The surface this binder covers belongs to a DUF2147 domain-containing protein from Aquiflexum. It is mostly strands, bordered by loops and a short helix, and it mixes hydrophobic side chains with charged ones.

Here is the target: MKTLTMISIFLLSSISLKAQESILGHWNTGQENTVIEIKETDGKMEGRIISSDHPKAPLGKLILKELRREENLLKGKLYSPKFDKWFDASFSQQSNDCEVTIKVGWVERKVNWTKLQ

And here is our starting design, a 93-residue minibinder: QEEEEREALEEALEKFEEGLSILAAMLKESAAKQAQAAAAKANKKGKKGPKGPEPPDDEDDWFEFLSEDFFRAIVEVAIEKLAEFFRKLLLAA

The predicted pose of the binder on its target:
């Protein structure tokens, strides 16, 4: 009984650590409390809008695609509705914060997303 | 060496065109928003209609992470790199 309990706690702790460090989940992007869900389906990680305070936000729309691990960063493409274009972006997660860097040529812009809990 | 300079030129030209295209689109959008704001003020002066203020000018405002200044900076750097390239061509002549 106690041995099985120790094994179960160890296994659960391992699972929790992986989930806590994953980019997957719900992220508040700040603008109009627009929240995206990053999830993995068939080995692809994609981000879609799941809620927003903006009445015309297109829930379910793909806004983060082509996520891939490159060196020490997660990289992907982020959709800008204002410009109707996809931009290269990188993601550096630390705890419940993710620093999102959008770089085009020699210029970059940084924004912060917050994981919801 | 020469391949690196060609690649830098191609990147500068590509980013110049992209940045300028985006800035042109932003100028068109800004003019449209100013026209909508003027129309909204005219509606208030002409008596209130059954409709409230028109909100459609912010349909893409649900998710923003870039601004006009970002693309102005891209174009400015591209111009600087193009100017450096042409300056090298003139000195080589």

The binder's first and third helices lie against two target patches, one around Phe83 and Phe87, the other running from Val104 through Trp106 to Val107. Its second helix sits by the target's His54 and Pro58, and the following loop crosses the strands toward Ile102 and Arg109.

No experiment stands behind what follows: structures and binding outcomes alike are predictions. Each variant makes a few swaps in the best design so far, which we'll call the working design, and is compared with it.

## Variant 1

If you make E11Q+F65M+V77Y+K81L, predicted binding goes down. The binder's Phe65 lies in the loop, against the target's Leu78, Tyr79, Ser80, Phe87 and Ile102, while the other three positions touch the target's Trp106. Flexible methionine may replace that flat ring poorly, but the variant can't be placed reliably, so its new contacts are unknown. We keep the starting design.

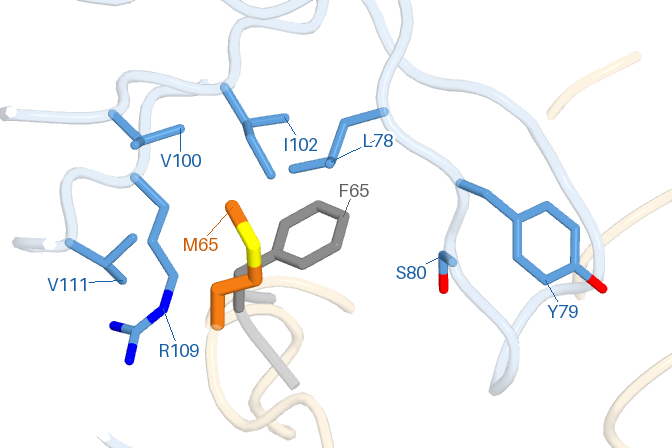
F65M, with the old side chain in gray, the new one in orange, and target residues including Leu78, Tyr79 and Ile102 in blue. The close-ups each come from a single predicted structure, whose polar contacts are dashed; only those that persist from model to model count as bonds in the text.

## Variant 2

By the model's reckoning, I22L+E64R+F65L+I74G is a weaker binder than the working design. The ring at binder position 65 goes again, and glycine removes the side chain with which Ile74 meets the target's Val104 and Val107. Glycine also tends to loosen a helix. Either could matter, though there is no dependable complex to check.

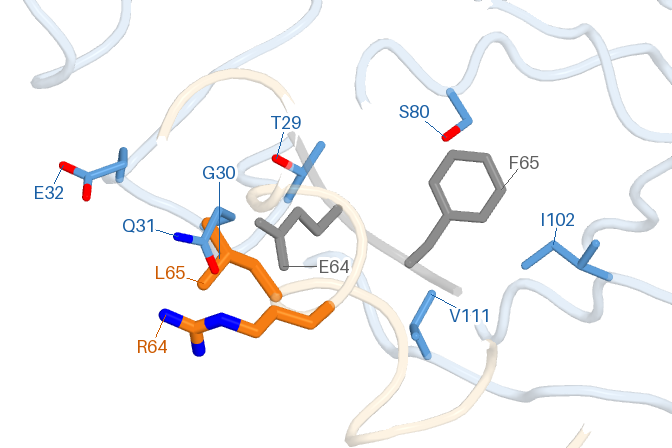
F65L and E64R, overlaid on the earlier pose, near the target's Gln31, Glu32 and Ile102.

## Variant 3

The sequence containing K15R+F63W+I74L is predicted to bind more loosely. The binder's Phe63 nestles among the target's Thr29, Ile63, Leu78, Pro81 and Trp113, where tryptophan may be too bulky. But both helix swaps alter residues facing the target's Val104 patch, and the new arrangement is uncertain, so the cause stays open.

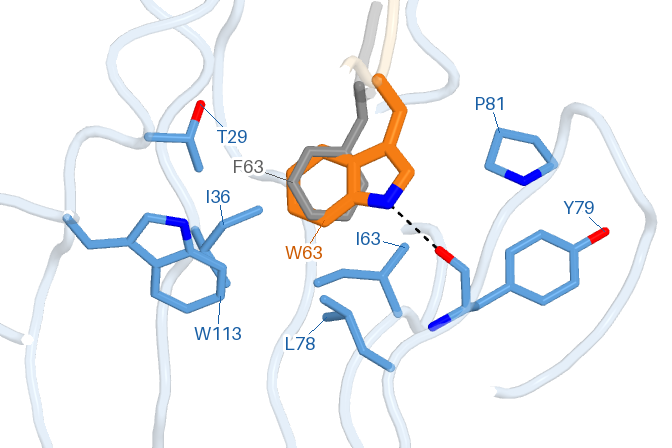
F63W among the target's Thr29, Ile63, Pro81 and Trp113.

## Variant 4

Carrying D58S+W62F+S67D, the binder is predicted to be stronger. Its loop residue Ser67 has no lasting partner, whereas Asp67 forms a salt bridge with the target's Arg109. In the second helix, Ser58 and Phe62 preserve backbone hydrogen bonds to the target's His54 and Thr34 respectively, and the smaller ring still meets Ile49, Ala57 and Pro58, though it gives up Lys61 and Ile63. The charge pair is a plausible explanation, but it isn't tested alone. All three swaps go forward.

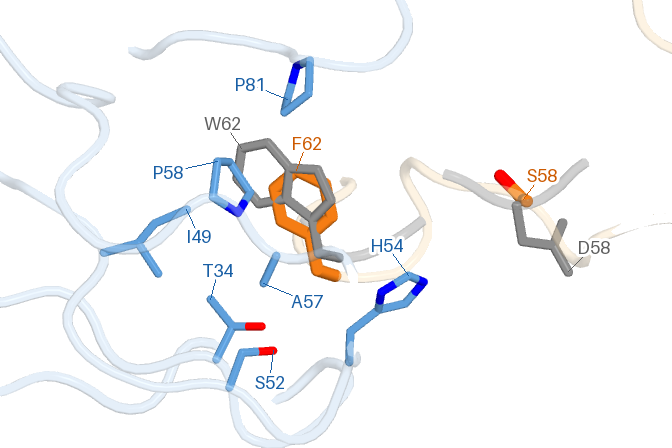
W62F and D58S beside the target's Thr34, Ile49, His54 and Pro58.

## Variant 5

For A12L+D60N+F62Y+F70V, the computed affinity declines. Binder positions 60 and 62 keep their partners, and Leu12 makes fuller contact with the target's Trp106. In the third helix, however, Phe70 spans the target's Val104, Val107, Glu108 and Arg109, while Val70 only grazes the two valines. Lost reach seems the likeliest cost, and we keep none of these swaps.

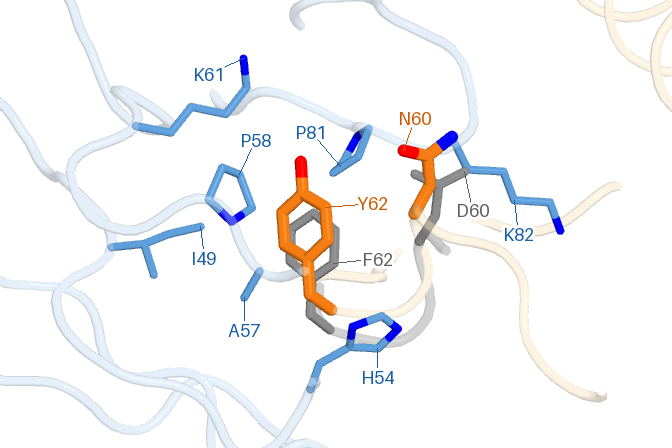
F62Y and D60N near the target's His54, Pro58, Pro81 and Lys82.

## Variant 6

Now I22V+F71E, and the predicted hold on the target is far looser. The binder's Ile22 and Phe71 approach the target's Phe83 from different helices, with Phe71 also reaching Phe87. No clear pose emerges, but shortening one side chain and charging the other would plausibly spoil this oily cluster.

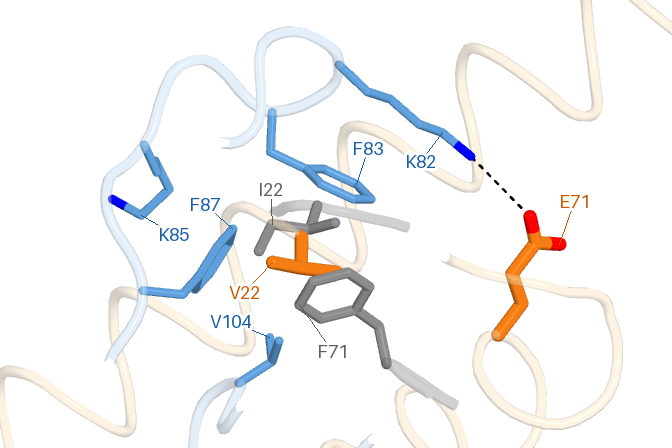
I22V and F71E around the target's Phe83, Lys85 and Phe87.

## Variant 7

If you make D60S+F63K+L66R, predicted binding drops steeply. The binder's Phe63 covers hydrophobic surface around the target's Leu78, and its Leu66 rests on the target's Phe87, Ile102 and Arg109. Both become positive. Burying charge is costly, especially beside an arginine, though without a trustworthy structure that remains an inference.

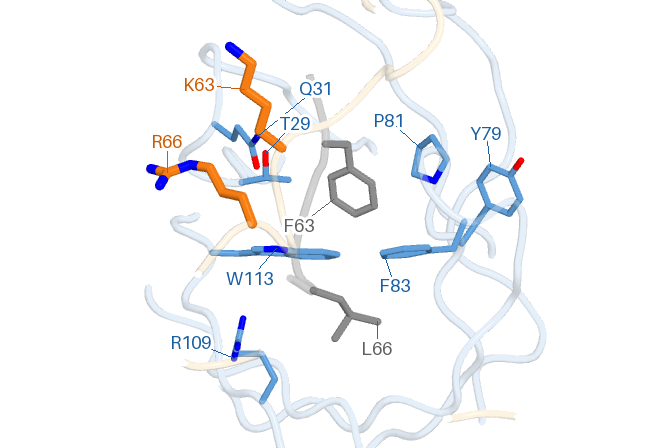
F63K and L66R, overlaid on the earlier pose, with the target's Pro81, Arg109 and Trp113.

## Variant 8

The model makes E18H+I22V a much weaker binder. In the first helix, Glu18 only brushes the target's Val104, while Ile22 leans on Phe83 and Lys85. The variant's placement is unresolved. Valine at binder position 22 has now appeared in two large losses, hinting that it is too short, but it has company both times.

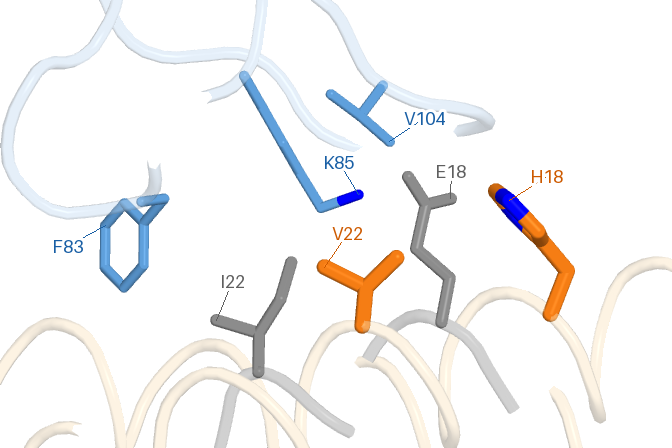
I22V and E18H, overlaid on the earlier pose, by the target's Phe83, Lys85 and Val104.

## Variant 9

The sequence containing E11R+A12G+E18M+A73N is expected to bind far more loosely. The binder's Glu11 and, lightly, Ala12 touch the target's Trp106, and its Ala73 touches the target's Val107. Glycine and asparagine favor helices less than alanine does, so the scaffold may suffer. The old contacts alone don't explain so large a loss, and the new ones can't be read.

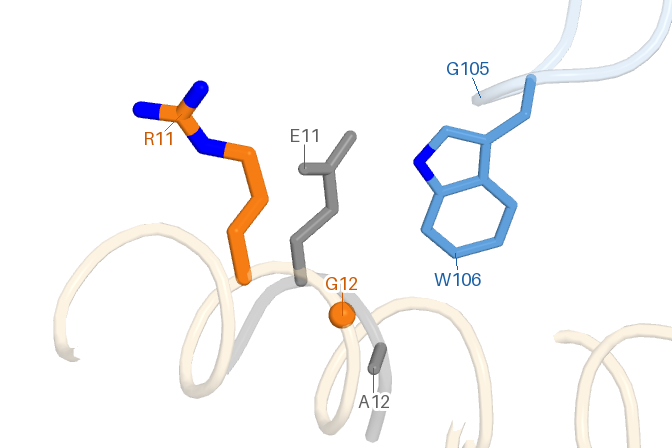
E11R and A12G, overlaid on the earlier pose, beside the target's Gly105 and Trp106.

## Variant 10

Carrying Q1S+F63L, the binder comes out stronger in the prediction. Its first residue has no stable contact before or after. Leu63 keeps the target's Thr29 and Pro81 while covering less than the ring does, and the binder's Glu64 gains a salt bridge to the target's Lys82. Perhaps a smaller hydrophobic side chain lets the loop settle differently. Both swaps join the working design.

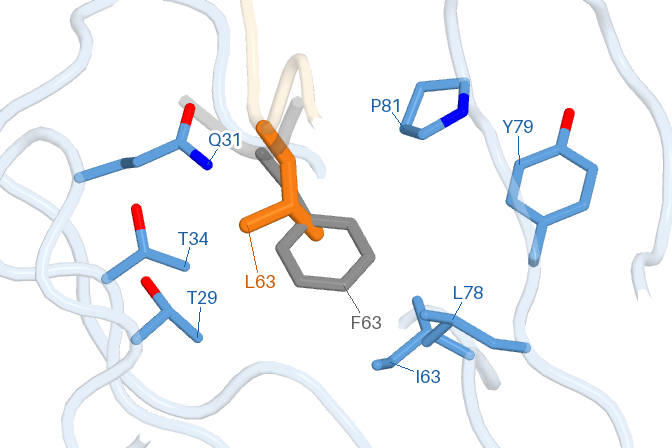
F63L near the target's Thr29, Ile63, Leu78 and Pro81.

## Variant 11

For A38E+L66F+V77T, the modelled affinity falls sharply. The binder's Ala38 has no regular target partner, its Leu66 meets the target's Phe87, Ile102 and Arg109, and its Val77 meets Trp106. Threonine would bring a hydroxyl to that tryptophan, and phenylalanine adds bulk to the loop. With no reliable pose, we can't separate these effects, and the variant is set aside.

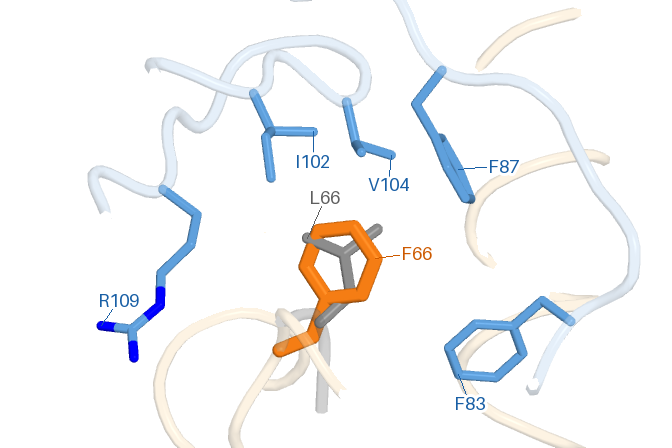
L66F among the target's Phe83, Phe87, Ile102, Val104 and Arg109.

## Variant 12

Next comes G19I+I22L+D60A+L66F, and the predicted hold is far tighter. In the first helix, where Gly19 offers no contact, Ile19 reaches the target's Val104, Gly105 and Trp106. The binder's Leu22 keeps the target's Phe83 and trades Lys85 for Phe87 and Val104. Its Phe66 adds the target's Phe83 to leucine's old partners, and its Ala60 rests against the target's Lys82.

Together these seem to join the two hydrophobic patches under one continuous cover. Notice that I22L and L66F have each appeared in a losing variant: a group's result is no verdict on each member. We carry all four forward.

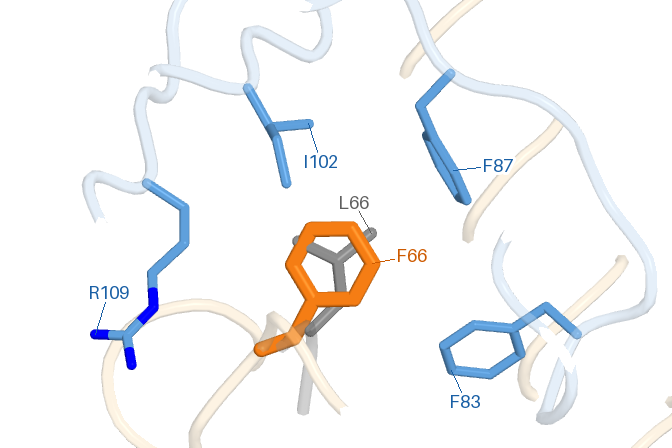
L66F with the target's Phe83, Phe87, Ile102 and Arg109.

## Variant 13

If you make E18I+F66Y+F70I, predicted binding goes down a long way. The binder's Glu18 now hydrogen-bonds to the backbone of the target's Gly105, which isoleucine's side chain cannot do. Tyrosine adds a hydroxyl near the target's Phe87 and Ile102, and binder position 70 loses its ring again. All are suspects, since the complex is too uncertain to inspect.

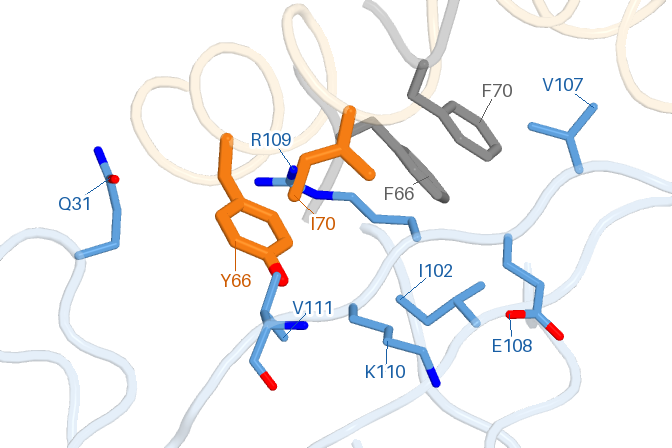
F66Y and F70I, overlaid on the earlier pose, near the target's Ile102, Val107 and Arg109.

## Variant 14

By the model's reckoning, K15D+I19T+A60L+A73K is much weaker than the working design. The binder's Thr19 loses all of isoleucine's contacts, and Asp15 only skims the target's Gly105, where lysine lies along both Gly105 and Trp106. Binder positions 60 and 73 stay in touch with the target, so the damage probably comes from the first helix letting go.

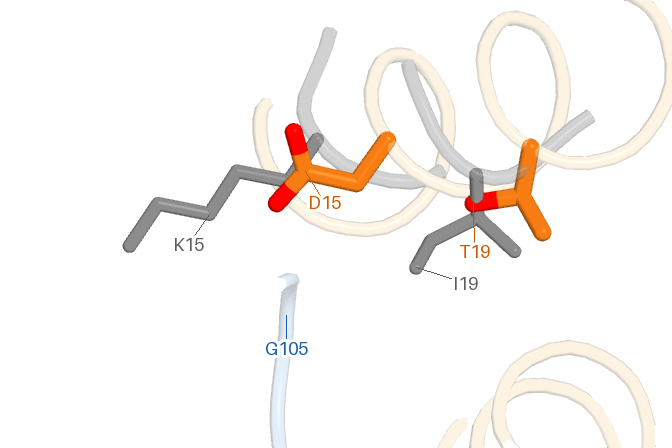
I19T and K15D by the target's Gly105, with the old binder overlaid on the new pose.

## Variant 15

The sequence containing F16L+F65Y+V77T+K81G is computed to bind far more loosely. The binder's Tyr65 gains a hydrogen bond to the backbone of the target's Tyr79, and its Thr77 keeps valine's partners. But the target's Trp106 loses the binder's Lys81 entirely and retains only a glancing contact at binder position 16. Uncovering that ring may outweigh the new bond.

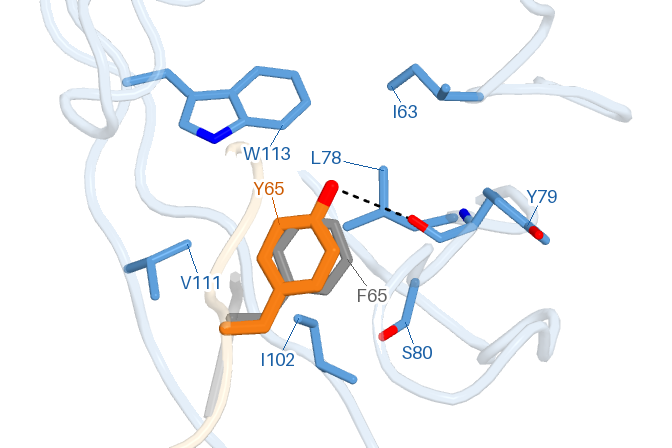
F65Y beside the target's Leu78, Tyr79, Ser80 and Ile102.

## Variant 16

Carrying E59D+I74L, the binder is predicted to be about as strong as before. Its position 59 is marginal either way, and Leu74 covers the target's Val104 and Val107 just as isoleucine does. Some contacts shift elsewhere, but these conservative swaps appear tolerated. The working design stays as it is.

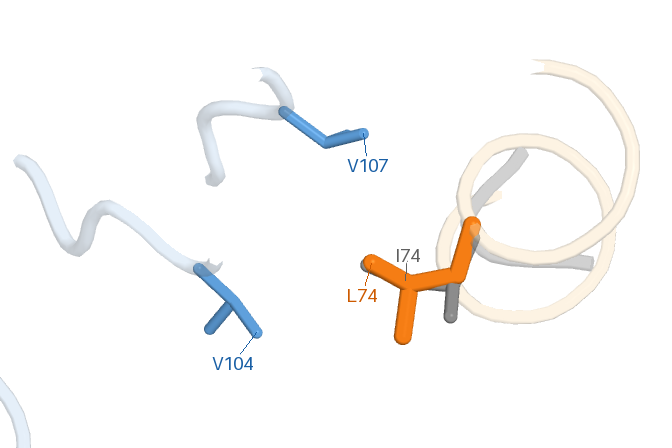
I74L against the target's Val104 and Val107.

## Variant 17

For S58Q+D67F, the expected affinity declines greatly. The binder's Phe67 finds the target's Phe83 but gives up the salt bridge to Arg109, and its Gln58 loses the backbone hydrogen bond to the target's His54. An extra hydrophobic contact apparently doesn't make up for these polar anchors.

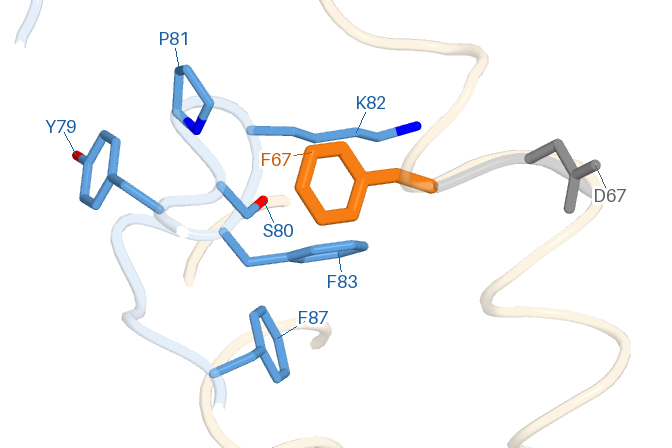
D67F near the target's Pro81, Phe83 and Phe87, with the old binder overlaid on the new pose.

## Variant 18

Take L22A+A60E+L63Q+F70W, and the modelled hold is far looser. Alanine at binder position 22 is probably too short to bridge the target's Phe83, Phe87 and Val104. Gln63 would bring a polar group to the target's Ile63 and Pro81, and tryptophan may overfill binder position 70. These ideas rest on the old contacts, because the variant finds no convincing placement.

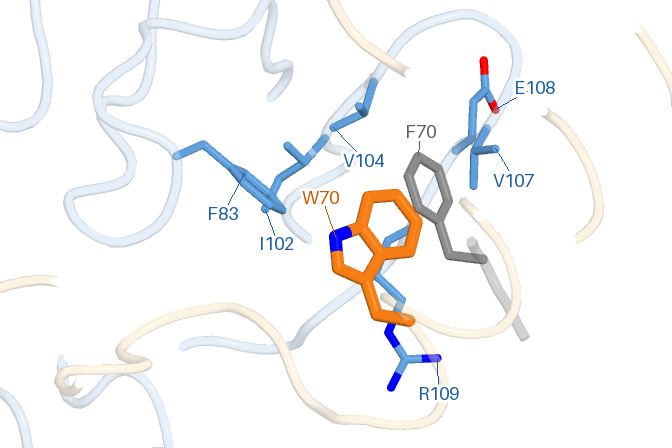
F70W near the target's Val104, Val107, Glu108 and Arg109.

## Variant 19

If you make S58D+E59Q+D67P+F71H, predicted binding goes down sharply. The binder's Pro67 still touches the target's Arg109 but cannot pair with its charge. Its His71 loses the target's Phe83, and its Asp58 only brushes His54. Aspartate at 58 does make the backbone hydrogen bond in the starting design, so the lost salt bridge and aromatic contact are the more persuasive explanations.

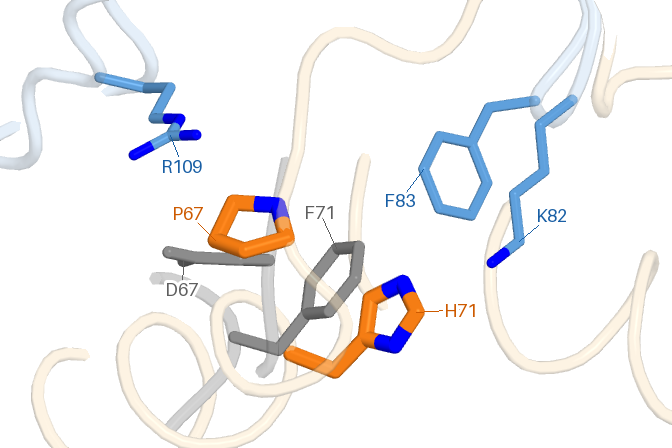
D67P and F71H with the target's Lys82, Phe83 and Arg109.

## What the target wants

The best design overall is variant 12, predicted to bind far better than the start. It carries Q1S+G19I+I22L+D58S+D60A+W62F+F63L+L66F+S67D.

Here is its sequence: SEEEEREALEEALEKFEEILSLLAAMLKESAAKQAQAAAAKANKKGKKGPKGPEPPDSEADFLEFFDEDFFRAIVEVAIEKLAEFFRKLLLAA

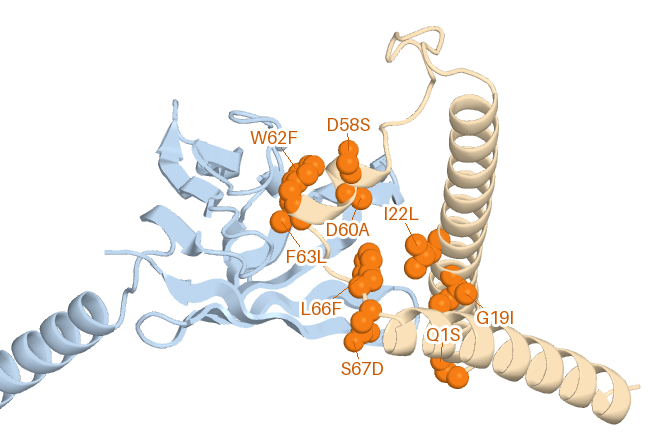
The final complex, with the target in pale blue, the binder in pale orange, and side chains that differ from the start as orange spheres.

The predictions favor broad hydrophobic cover from the target's Phe83 and Phe87 across to Trp106 and Val107. On the binder, that means substantial aliphatic side chains at 19 and 22, isoleucine or leucine at 74, and phenylalanines at 65, 66, 70 and 71. The binder's Lys15, Phe16, Val77 and Lys81 complete the enclosure of the target's tryptophan. Bigger isn't always favored: the best design has phenylalanine at 62 and leucine at 63, each smaller than the residue it replaces.

Around that core, the predictions favor a few polar anchors: an acidic side chain at binder position 67 for the target's Arg109, the binder's Glu18 for the target's Gly105, and backbone hydrogen bonds from binder positions 58 and 62 to the target's His54 and Thr34.

They disfavor variants that put charged or polar groups at binder positions 19, 63, 66 or 71, shrink 22 or 70, remove the charge at 67, or introduce glycine along the contacting helices. Because the swaps always come in groups, this overall pattern is better supported than any single choice within it.